Sequence changes in a nanobody against the chaperone NapD

The target is the chaperone NapD from the Terrabacteria group: MVISSLVVETMPDRTDDVARELALREGVEVHETNGHKIVVTIEADTVDDSHDIASGFIGIEGVTGINLVYANFEDDPTLAEAGTR

The starting nanobody, numbered sequentially along its chain, is: QVQLVESGGGLVQAGGSLRLSCAASRYTFSTYSMAWFRRAPGKEREFVAAISWSGGSTYYADSVKGRFTISRDHAKNTVSLQMNSLRPEDTAVYYCAIDAFNFFTSRDRYYHYWGQGTRVTVSA

Predicted structure:
């Protein structure tokens, strides 16, 4: 299980709508909105899955940035087996 | 509609040099990293080089270290790949890519935007 923390940046007039869309996504929790920045967490099985979920945010109208802040890579079962990350 | 356009590809003899360039247009994210990947005929796409948003961090595949240099120009929103001491095994289509999250990684699945590629052929 991987937990990732991200800051999603938005256009000024889109922040509330983007936050609502993010909150509807499976595995996604909206924690705080501060100005035009939205703090979210993603819970997923792997880093790859977390990245796929976050990549879906790119298509939300008004998203202008997605910045990964933290992820606990050591809980990803595929990284221990792959050994190539 | 984000577009990446590669240029500078061509035919060169072994030992020669080429400089590839990639221009990103209509890209609106505040920070991002950029990379070059390449695909030889019949082979999977492989990582070549990456550069962080600041330009302060670079990373190279072992096969190109010391021969290739990645750089970026923030004013022009471009990334370049200087390729020296070229070898026939460097023959490939070279792709520019953007990692919208500034993850700064060698994994192609983490890159969100891709150019159409520019062909580099290195003859013996």
């Amino acid at each position: 299980m991987v937990i990732s923390s991200l800051v999603v940046e938005t256009m000024p007039d889109r922040t509330d709508d983007v936050a609502r869309e993010l909150a509807l996504r499976e595995g996604v929790e909206v924690h705080e909105t501060n100005g035009h920045k939205i703090v979210v967490t993603i819970e997923a099985d792997t880093v790859d899955d977390s990245h796929d979920i976050a990549s879906g945010f790119i298509g939300i109208e008004g998203v202008t940035g997605i910045n990964l802040v933290y992820a606990n890579f050591e809980d990803d079962p595929t990284l221990a087996e792959a050994g190539t990350r | 509609q984000v577009q990446l356009v590669e240029s500078g590809g061509g035919l060169v003899q072994a030992g020669g040099s080429l400089r590839l360039s990639c221009a990103a247009s209509r890209y609106t994210f505040s920070t991002y990293s950029m990379a070059w990947f390449r695909r030889a005929p019949g082979k999977e796409r492989e990582f070549v080089a990456a550069i962080s948003w600041s330009g302060g961090s670079t990373y190279y595949a072992d096969s190109v270290k010391g021969r290739f240099t990645i750089s970026r120009d923030h004013a022009k929103n471009t990334v370049s790949l200087q390729m020296n001491s070229l070898r026939p095994e460097d023959t490939a289509v070279y792709y520019c890519a953007i990692d919208a999250f500034n993850f700064f990684t060698s994994r192609d699945r983490y890159y969100h935007y891709w150019g159409q590629g520019t062909r580099v052929t290195v003859s013996a």

All structures and binding effects here are computed predictions, and none comes from experiment.

Q: What happens with leucine in place of Phe101, in the binder's CDR3 loop?

A: The mutant is predicted to bind better. Leucine rests against the same target residues as phenylalanine: His51, Ala54, Ser55, Ile58 and Ile66. Nearby, binder Ala100 reaches target Ile58, binder Asn102 gains a hydrogen bond to target Asn67, and binder Phe103 trades target Phe73 for His51. A smaller nonpolar side chain may let the loop settle closer. This mutant becomes the template, the best design so far, on which further changes are made.

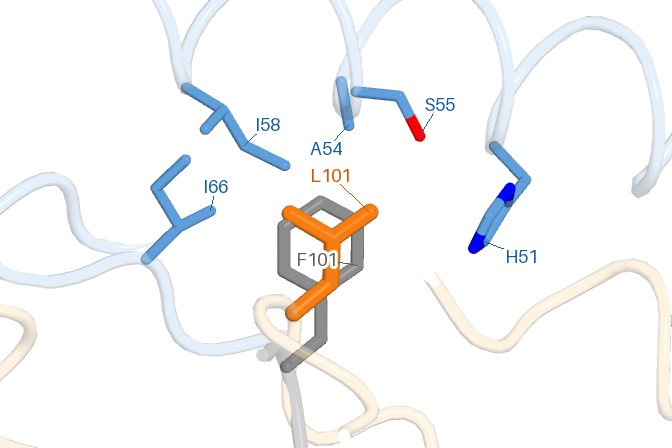
Leucine in place of Phe101, with the old side chain gray, the new one orange, and target His51, Ala54, Ser55, Ile58 and Ile66 blue. These views use one predicted model apiece and draw its polar contacts as dashes; some don't hold up in repeat predictions, and the text doesn't count them.

Q: How does phenylalanine in place of Tyr110, in CDR3, fare?

A: Predicted binding is about the same, so the template stands. The ring still lies against target Val47, Asp48 and His51, and the backbone still bonds to His51. The hydrogen bond to Asp48 leaves with the hydroxyl, apparently at little cost.

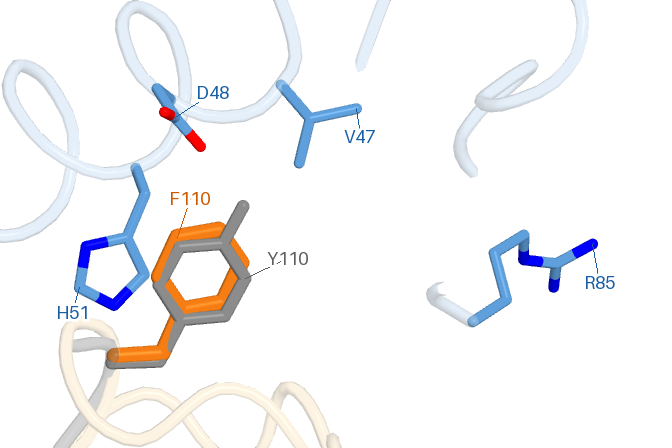
Phenylalanine in place of Tyr110, with target Val47, Asp48 and His51.

Q: What does threonine in place of Ser30 do in CDR1?

A: It is expected to make little difference and is not kept. Threonine preserves the hydrogen bond to target Glu9 and the backbone pairing with target Thr64, though the side-chain bond to Thr64's backbone goes. The added methyl finds no new partner.

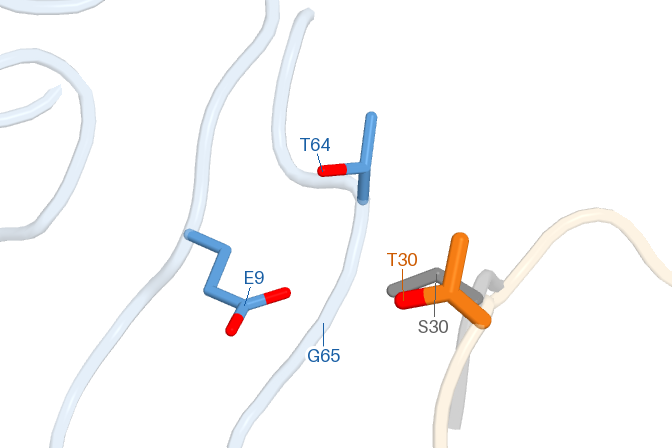
Threonine in place of Ser30, with target Glu9, Thr64 and Gly65.

Q: What about combining asparagine in place of Thr31, glutamine in place of Asn102, lysine in place of Arg107 and valine in place of Tyr110?

A: This mutant is predicted to bind far worse and is dropped. In the template, binder Thr31 and Asn102 hydrogen-bond to target Asn67, Tyr110 covers target Val47, Asp48 and His51, and binder Arg107 only grazes the surface. The mutant cannot be placed reliably on NapD, so its contacts are unknown, and no single change can be blamed.

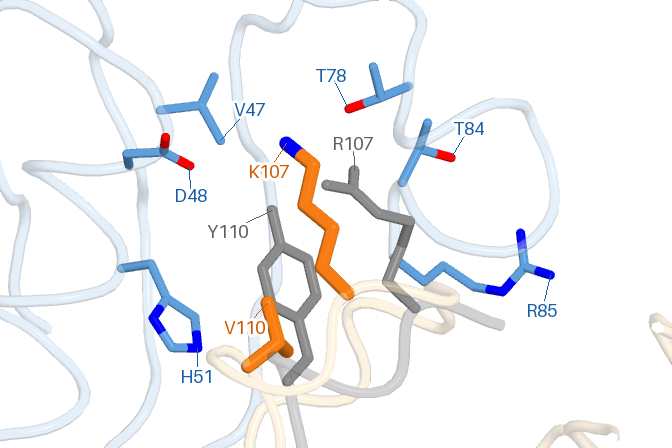
Valine in place of Tyr110 and lysine in place of Arg107, with target Val47, Asp48, His51 and Thr84.

Q: What is the effect of aspartate in place of Tyr59, in CDR2?

A: The prediction hardly moves, and tyrosine stays. Neither side chain makes lasting contact with the target, which probably explains why the new charge is tolerated.

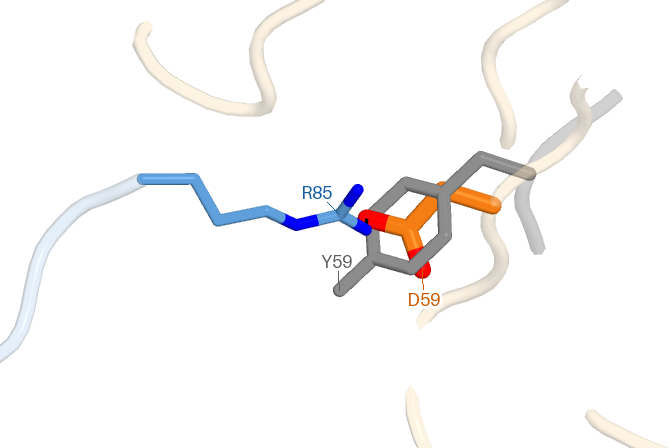
Aspartate in place of Tyr59, with target Arg85.

Q: How does the binder respond to glutamate in place of Tyr110?

A: The change is expected to hurt and is set aside. Glutamate keeps the contacts with target His51 but loses the ring's packing against Val47 and Asp48, along with the hydrogen bond to Asp48. It also puts a negative charge beside that aspartate, so repulsion is a likely contributor.

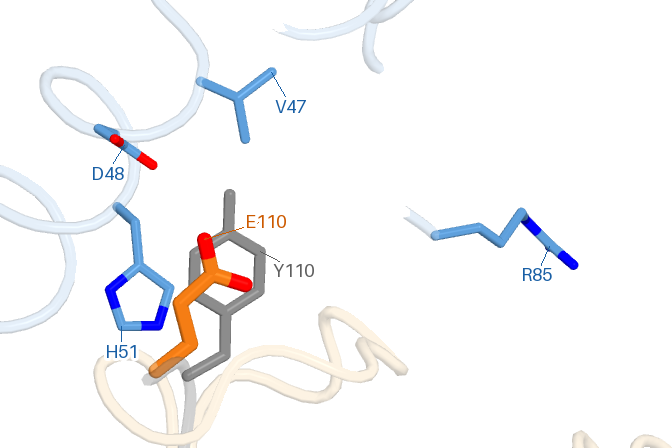
Glutamate in place of Tyr110, with target Val47, Asp48 and His51.

Q: What follows from tyrosine in place of Phe103, in CDR3?

A: Better binding is predicted, and this becomes the template. Either ring sits against target His51 and Leu68. Elsewhere, binder Ser30 loses its bond to target Glu9, and binder Phe104 leaves target Arg85. These contacts do not explain the gain.

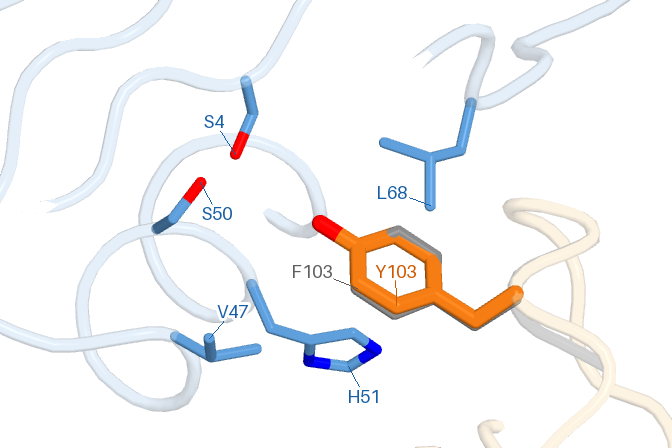
Tyrosine in place of Phe103, with target Ser50, His51 and Leu68.

Q: How does leucine in place of Ala100, in CDR3, compare?

A: It is predicted to bind worse, so alanine stays. Both residues touch target Ile58, but in the mutant binder Leu101 loses a backbone hydrogen bond with target Leu68, and binder His112 comes off target His51. The extra bulk may displace the loop.

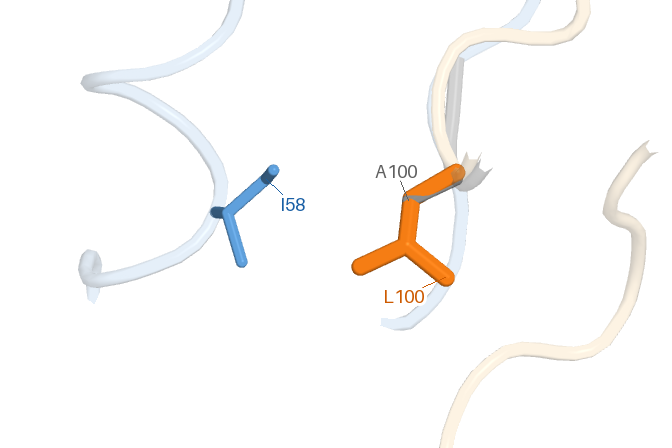
Leucine in place of Ala100, with target Ile58.

Q: What happens with glycine in place of Ser30, tryptophan in place of Tyr59, phenylalanine in place of Ala100 and tyrosine in place of Leu101?

A: Together they are expected to hurt greatly, and none is kept. No dependable binding pose emerges. In the template, Ala100 and Leu101 fit against the patch around target Ile58, where large rings could cause crowding, but their effects cannot be separated from those of the other changes.

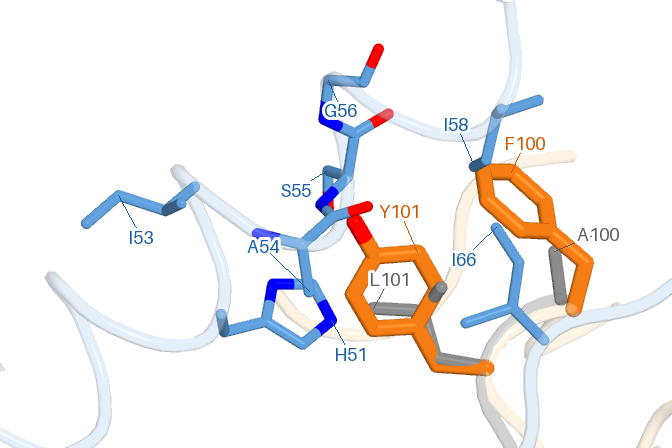
Tyrosine in place of Leu101 and phenylalanine in place of Ala100, laid onto the template's pose, with target His51, Ala54, Ile58 and Ile66.

Q: What does phenylalanine in place of Tyr113 do in CDR3?

A: Predicted binding is essentially level, and the template is unchanged. With or without its hydroxyl, the ring only brushes target Ile58, so there seems little to gain or lose.

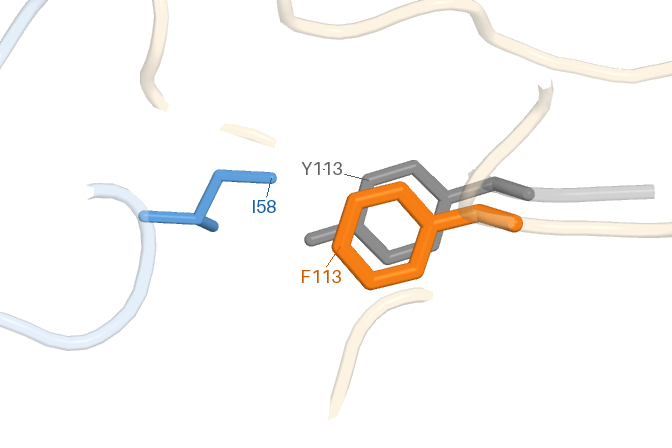
Phenylalanine in place of Tyr113, with target Ile58.

Q: What about histidine in place of the binder's Tyr110?

A: This mutant is predicted to bind about as well and is not adopted. Histidine still hydrogen-bonds to target Asp48 and contacts His51, but gives up the packing against Val47 and Asp48. Binder Tyr103 now reaches target Val47 and hydrogen-bonds to Ser50, which may compensate.

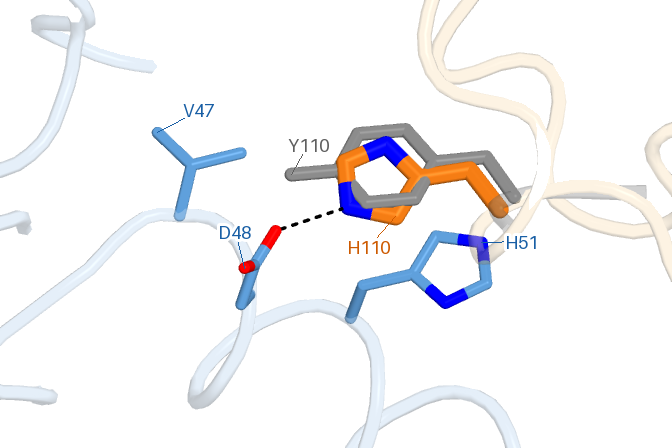
Histidine in place of Tyr110, with target Val47, Asp48 and His51.

Q: How does tyrosine in place of His112, in CDR3, fare?

A: Worse binding is predicted, so histidine remains. Tyrosine keeps the contact with target Ile58 but loses the hydrogen bond to Ser55 and the packing against His51. Binder Ala100 also parts from target Ile58. The longer ring probably cannot put its polar group where histidine does.

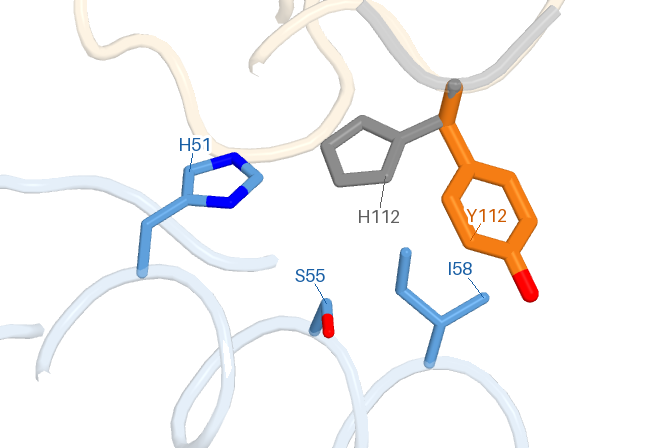
Tyrosine in place of His112, with target His51, Ser55 and Ile58.

Q: What comes of valine in place of Leu101, aspartate in place of Thr105, lysine in place of Arg109 and tryptophan in place of Tyr110, all in CDR3?

A: The set is expected to hurt and is discarded. Valine keeps leucine's packing partners but loses the backbone bond with target Leu68. Arginine forms salt bridges with target Asp48 and Asp52, whereas lysine reaches only Asp48. Tryptophan retains most of tyrosine's contacts, and aspartate, like threonine, scarcely meets target Arg85. The lost bonds are plausible causes, though neither is tested alone.

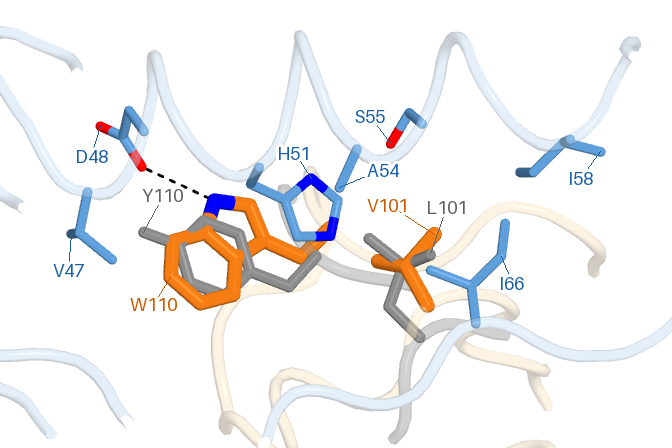
Valine in place of Leu101 and tryptophan in place of Tyr110, with target Val47, Asp48, His51, Ala54, Ile58 and Ile66.

Q: How does the binder respond to valine in place of Phe29, leucine in place of Asn102, asparagine in place of Arg109 and arginine in place of Tyr113?

A: It is predicted to bind much worse, and the template stands. The changes remove the ring that covers target Ile58 and Val63 through Ile66, the amide that bonds to Asn67, and the charge that pairs with Asp48 and Asp52. Any of these could matter, and the mutant's position is too uncertain to show new contacts.

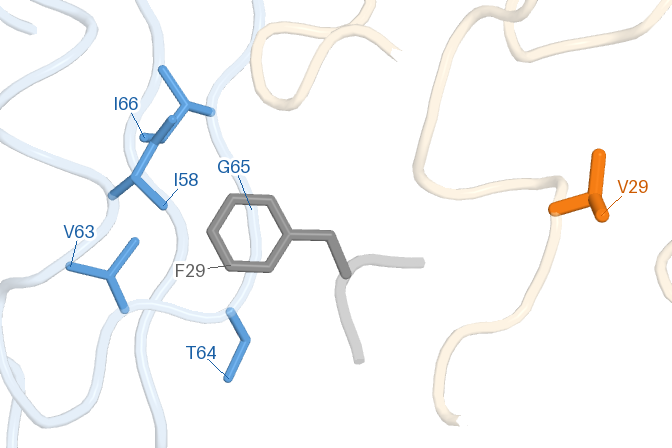
Valine in place of Phe29, laid onto the template's pose, with target Ile58 and Val63 through Ile66.

Q: What is the effect of valine in place of Asn102, in CDR3?

A: This change is expected to hurt severely and is rejected. Asparagine hydrogen-bonds to target Asn67, while valine only skims Ile66 and Asn67. The neighbouring backbone bond between binder Leu101 and target Leu68 also disappears. The amide seems to help hold CDR3 along this target strand, a job that a branched, nonpolar side chain would do poorly.

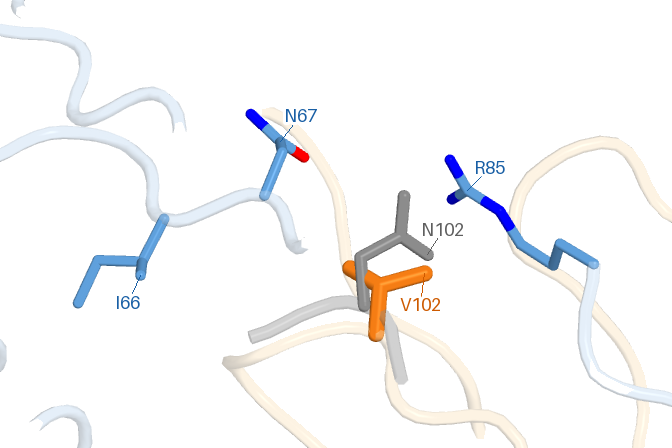
Valine in place of Asn102, with target Ile66 and Asn67.

Q: What comes of histidine in place of Asp99, valine in place of Phe104, threonine in place of Ser106 and phenylalanine in place of Tyr110, all in CDR3?

A: The mutant is predicted to bind better and becomes the template. Unlike aspartate, His99 packs against and hydrogen-bonds to target His51. Binder Phe110 gives up hydrogen bonding to target Asp48 but adds contact with Leu79, while binder positions 104 and 106 still have no steady partner. Binder Asn102 gains a backbone bond with target Ile66, and binder Ser30 bonds to target Glu9 and Thr64, though binder Leu101 lets go of target Ile58 and Leu68. The new histidine is an appealing explanation, since phenylalanine at 110 was neutral earlier, but no mutant isolates it.

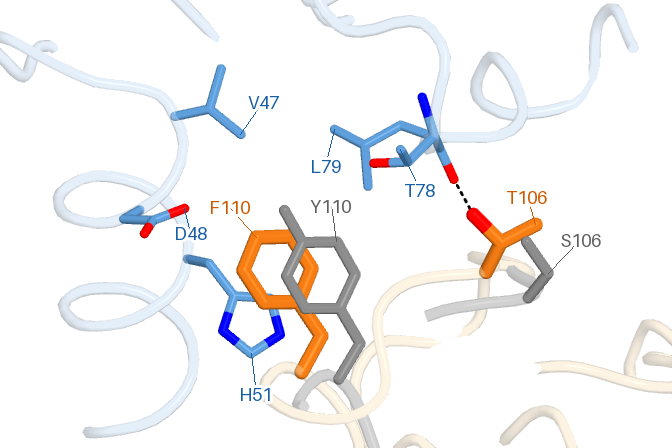
Phenylalanine in place of Tyr110 and threonine in place of Ser106, with target Val47, Asp48, His51, Thr78 and Leu79.

Q: What does valine in place of Thr105 do in CDR3?

A: It is expected to hurt, so threonine stays. Valine presses against target Leu79, which threonine hardly reaches, but binder Arg107 loses its own contact with that leucine. The new contact may simply displace a more useful one.

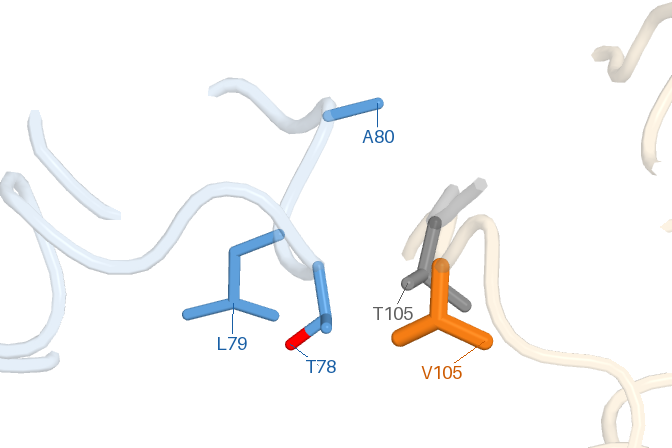
Valine in place of Thr105, with target Thr78, Leu79 and Ala80.

Q: How does histidine in place of the binder's Phe110 compare?

A: The prediction is for worse binding, and phenylalanine is retained. Histidine gains a hydrogen bond to target Asp48 but loses packing against Val47, Asp48 and Leu79, and the backbone bond to His51. Binder Asn102 also loses its bond to target Asn67. Histidine was tolerated in an earlier template, so its effect appears to depend on context: this time binder Tyr103 gains nothing in return.

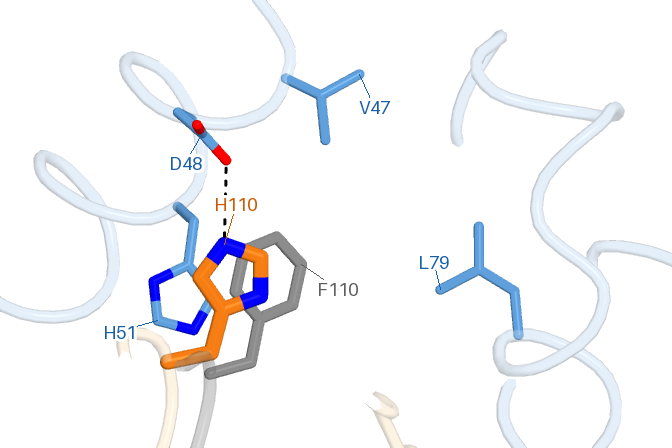
Histidine in place of Phe110, with target Val47, Asp48, His51 and Leu79.

Q: What happens with phenylalanine in place of the binder's Tyr103?

A: The mutant is predicted to bind worse, so tyrosine stays. Both rings lie against target Leu68, and the contacts offer no explanation. The result does agree with the earlier preference for the hydroxyl here.

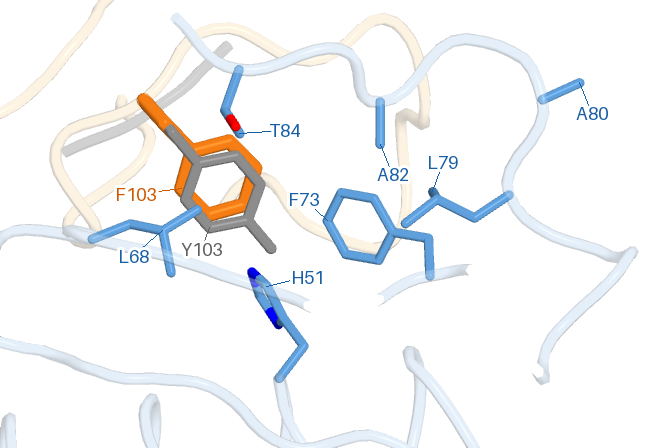
Phenylalanine in place of Tyr103, with target His51, Leu68, Phe73 and Leu79.

The best design overall is: QVQLVESGGGLVQAGGSLRLSCAASRYTFSTYSMAWFRRAPGKEREFVAAISWSGGSTYYADSVKGRFTISRDHAKNTVSLQMNSLRPEDTAVYYCAIHALNYVTTRDRFYHYWGQGTRVTVSA

It differs from the start by His99, Leu101, Tyr103, Val104, Thr106 and Phe110. It is predicted to bind far better than the starting nanobody, and its interface is modelled with confidence.

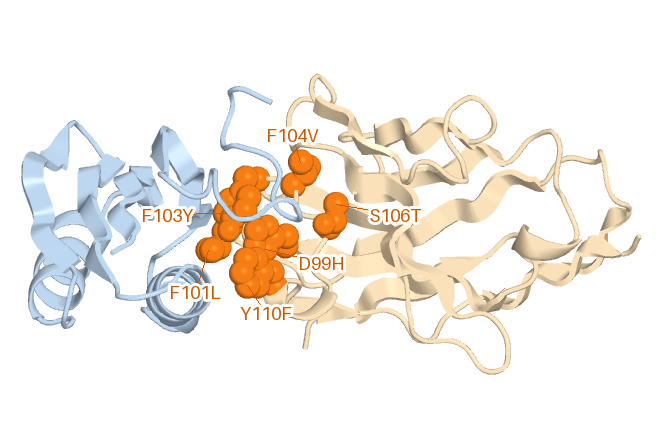
The final complex, with the target pale blue, the binder pale orange and the side chains that differ from the start as orange spheres.

The predictions favor a binder that engages both NapD's helix from Val47 to Ile58 and its strand from Thr64 to Leu68. Along the strand, they favor small polar side chains: binder Asn102, the best supported, and Thr31 bond to target Asn67, while binder Ser30 bonds to target Glu9 and Thr64. Nonpolar packing comes from a ring at binder position 29, a small residue at 100, leucine at 101 and tyrosine at 103. Along the helix, binder His99 and His112 hydrogen-bond to target His51 and Ser55 respectively, binder Arg109 pairs with target Asp48 and Asp52, and phenylalanine or tyrosine at 110 covers target Val47, Asp48 and His51.

On the binder, the predictions disfavor a negative charge at 110, extra bulk at 100, tyrosine at 112, valine at 102 or 105, and replacing several contact residues at once.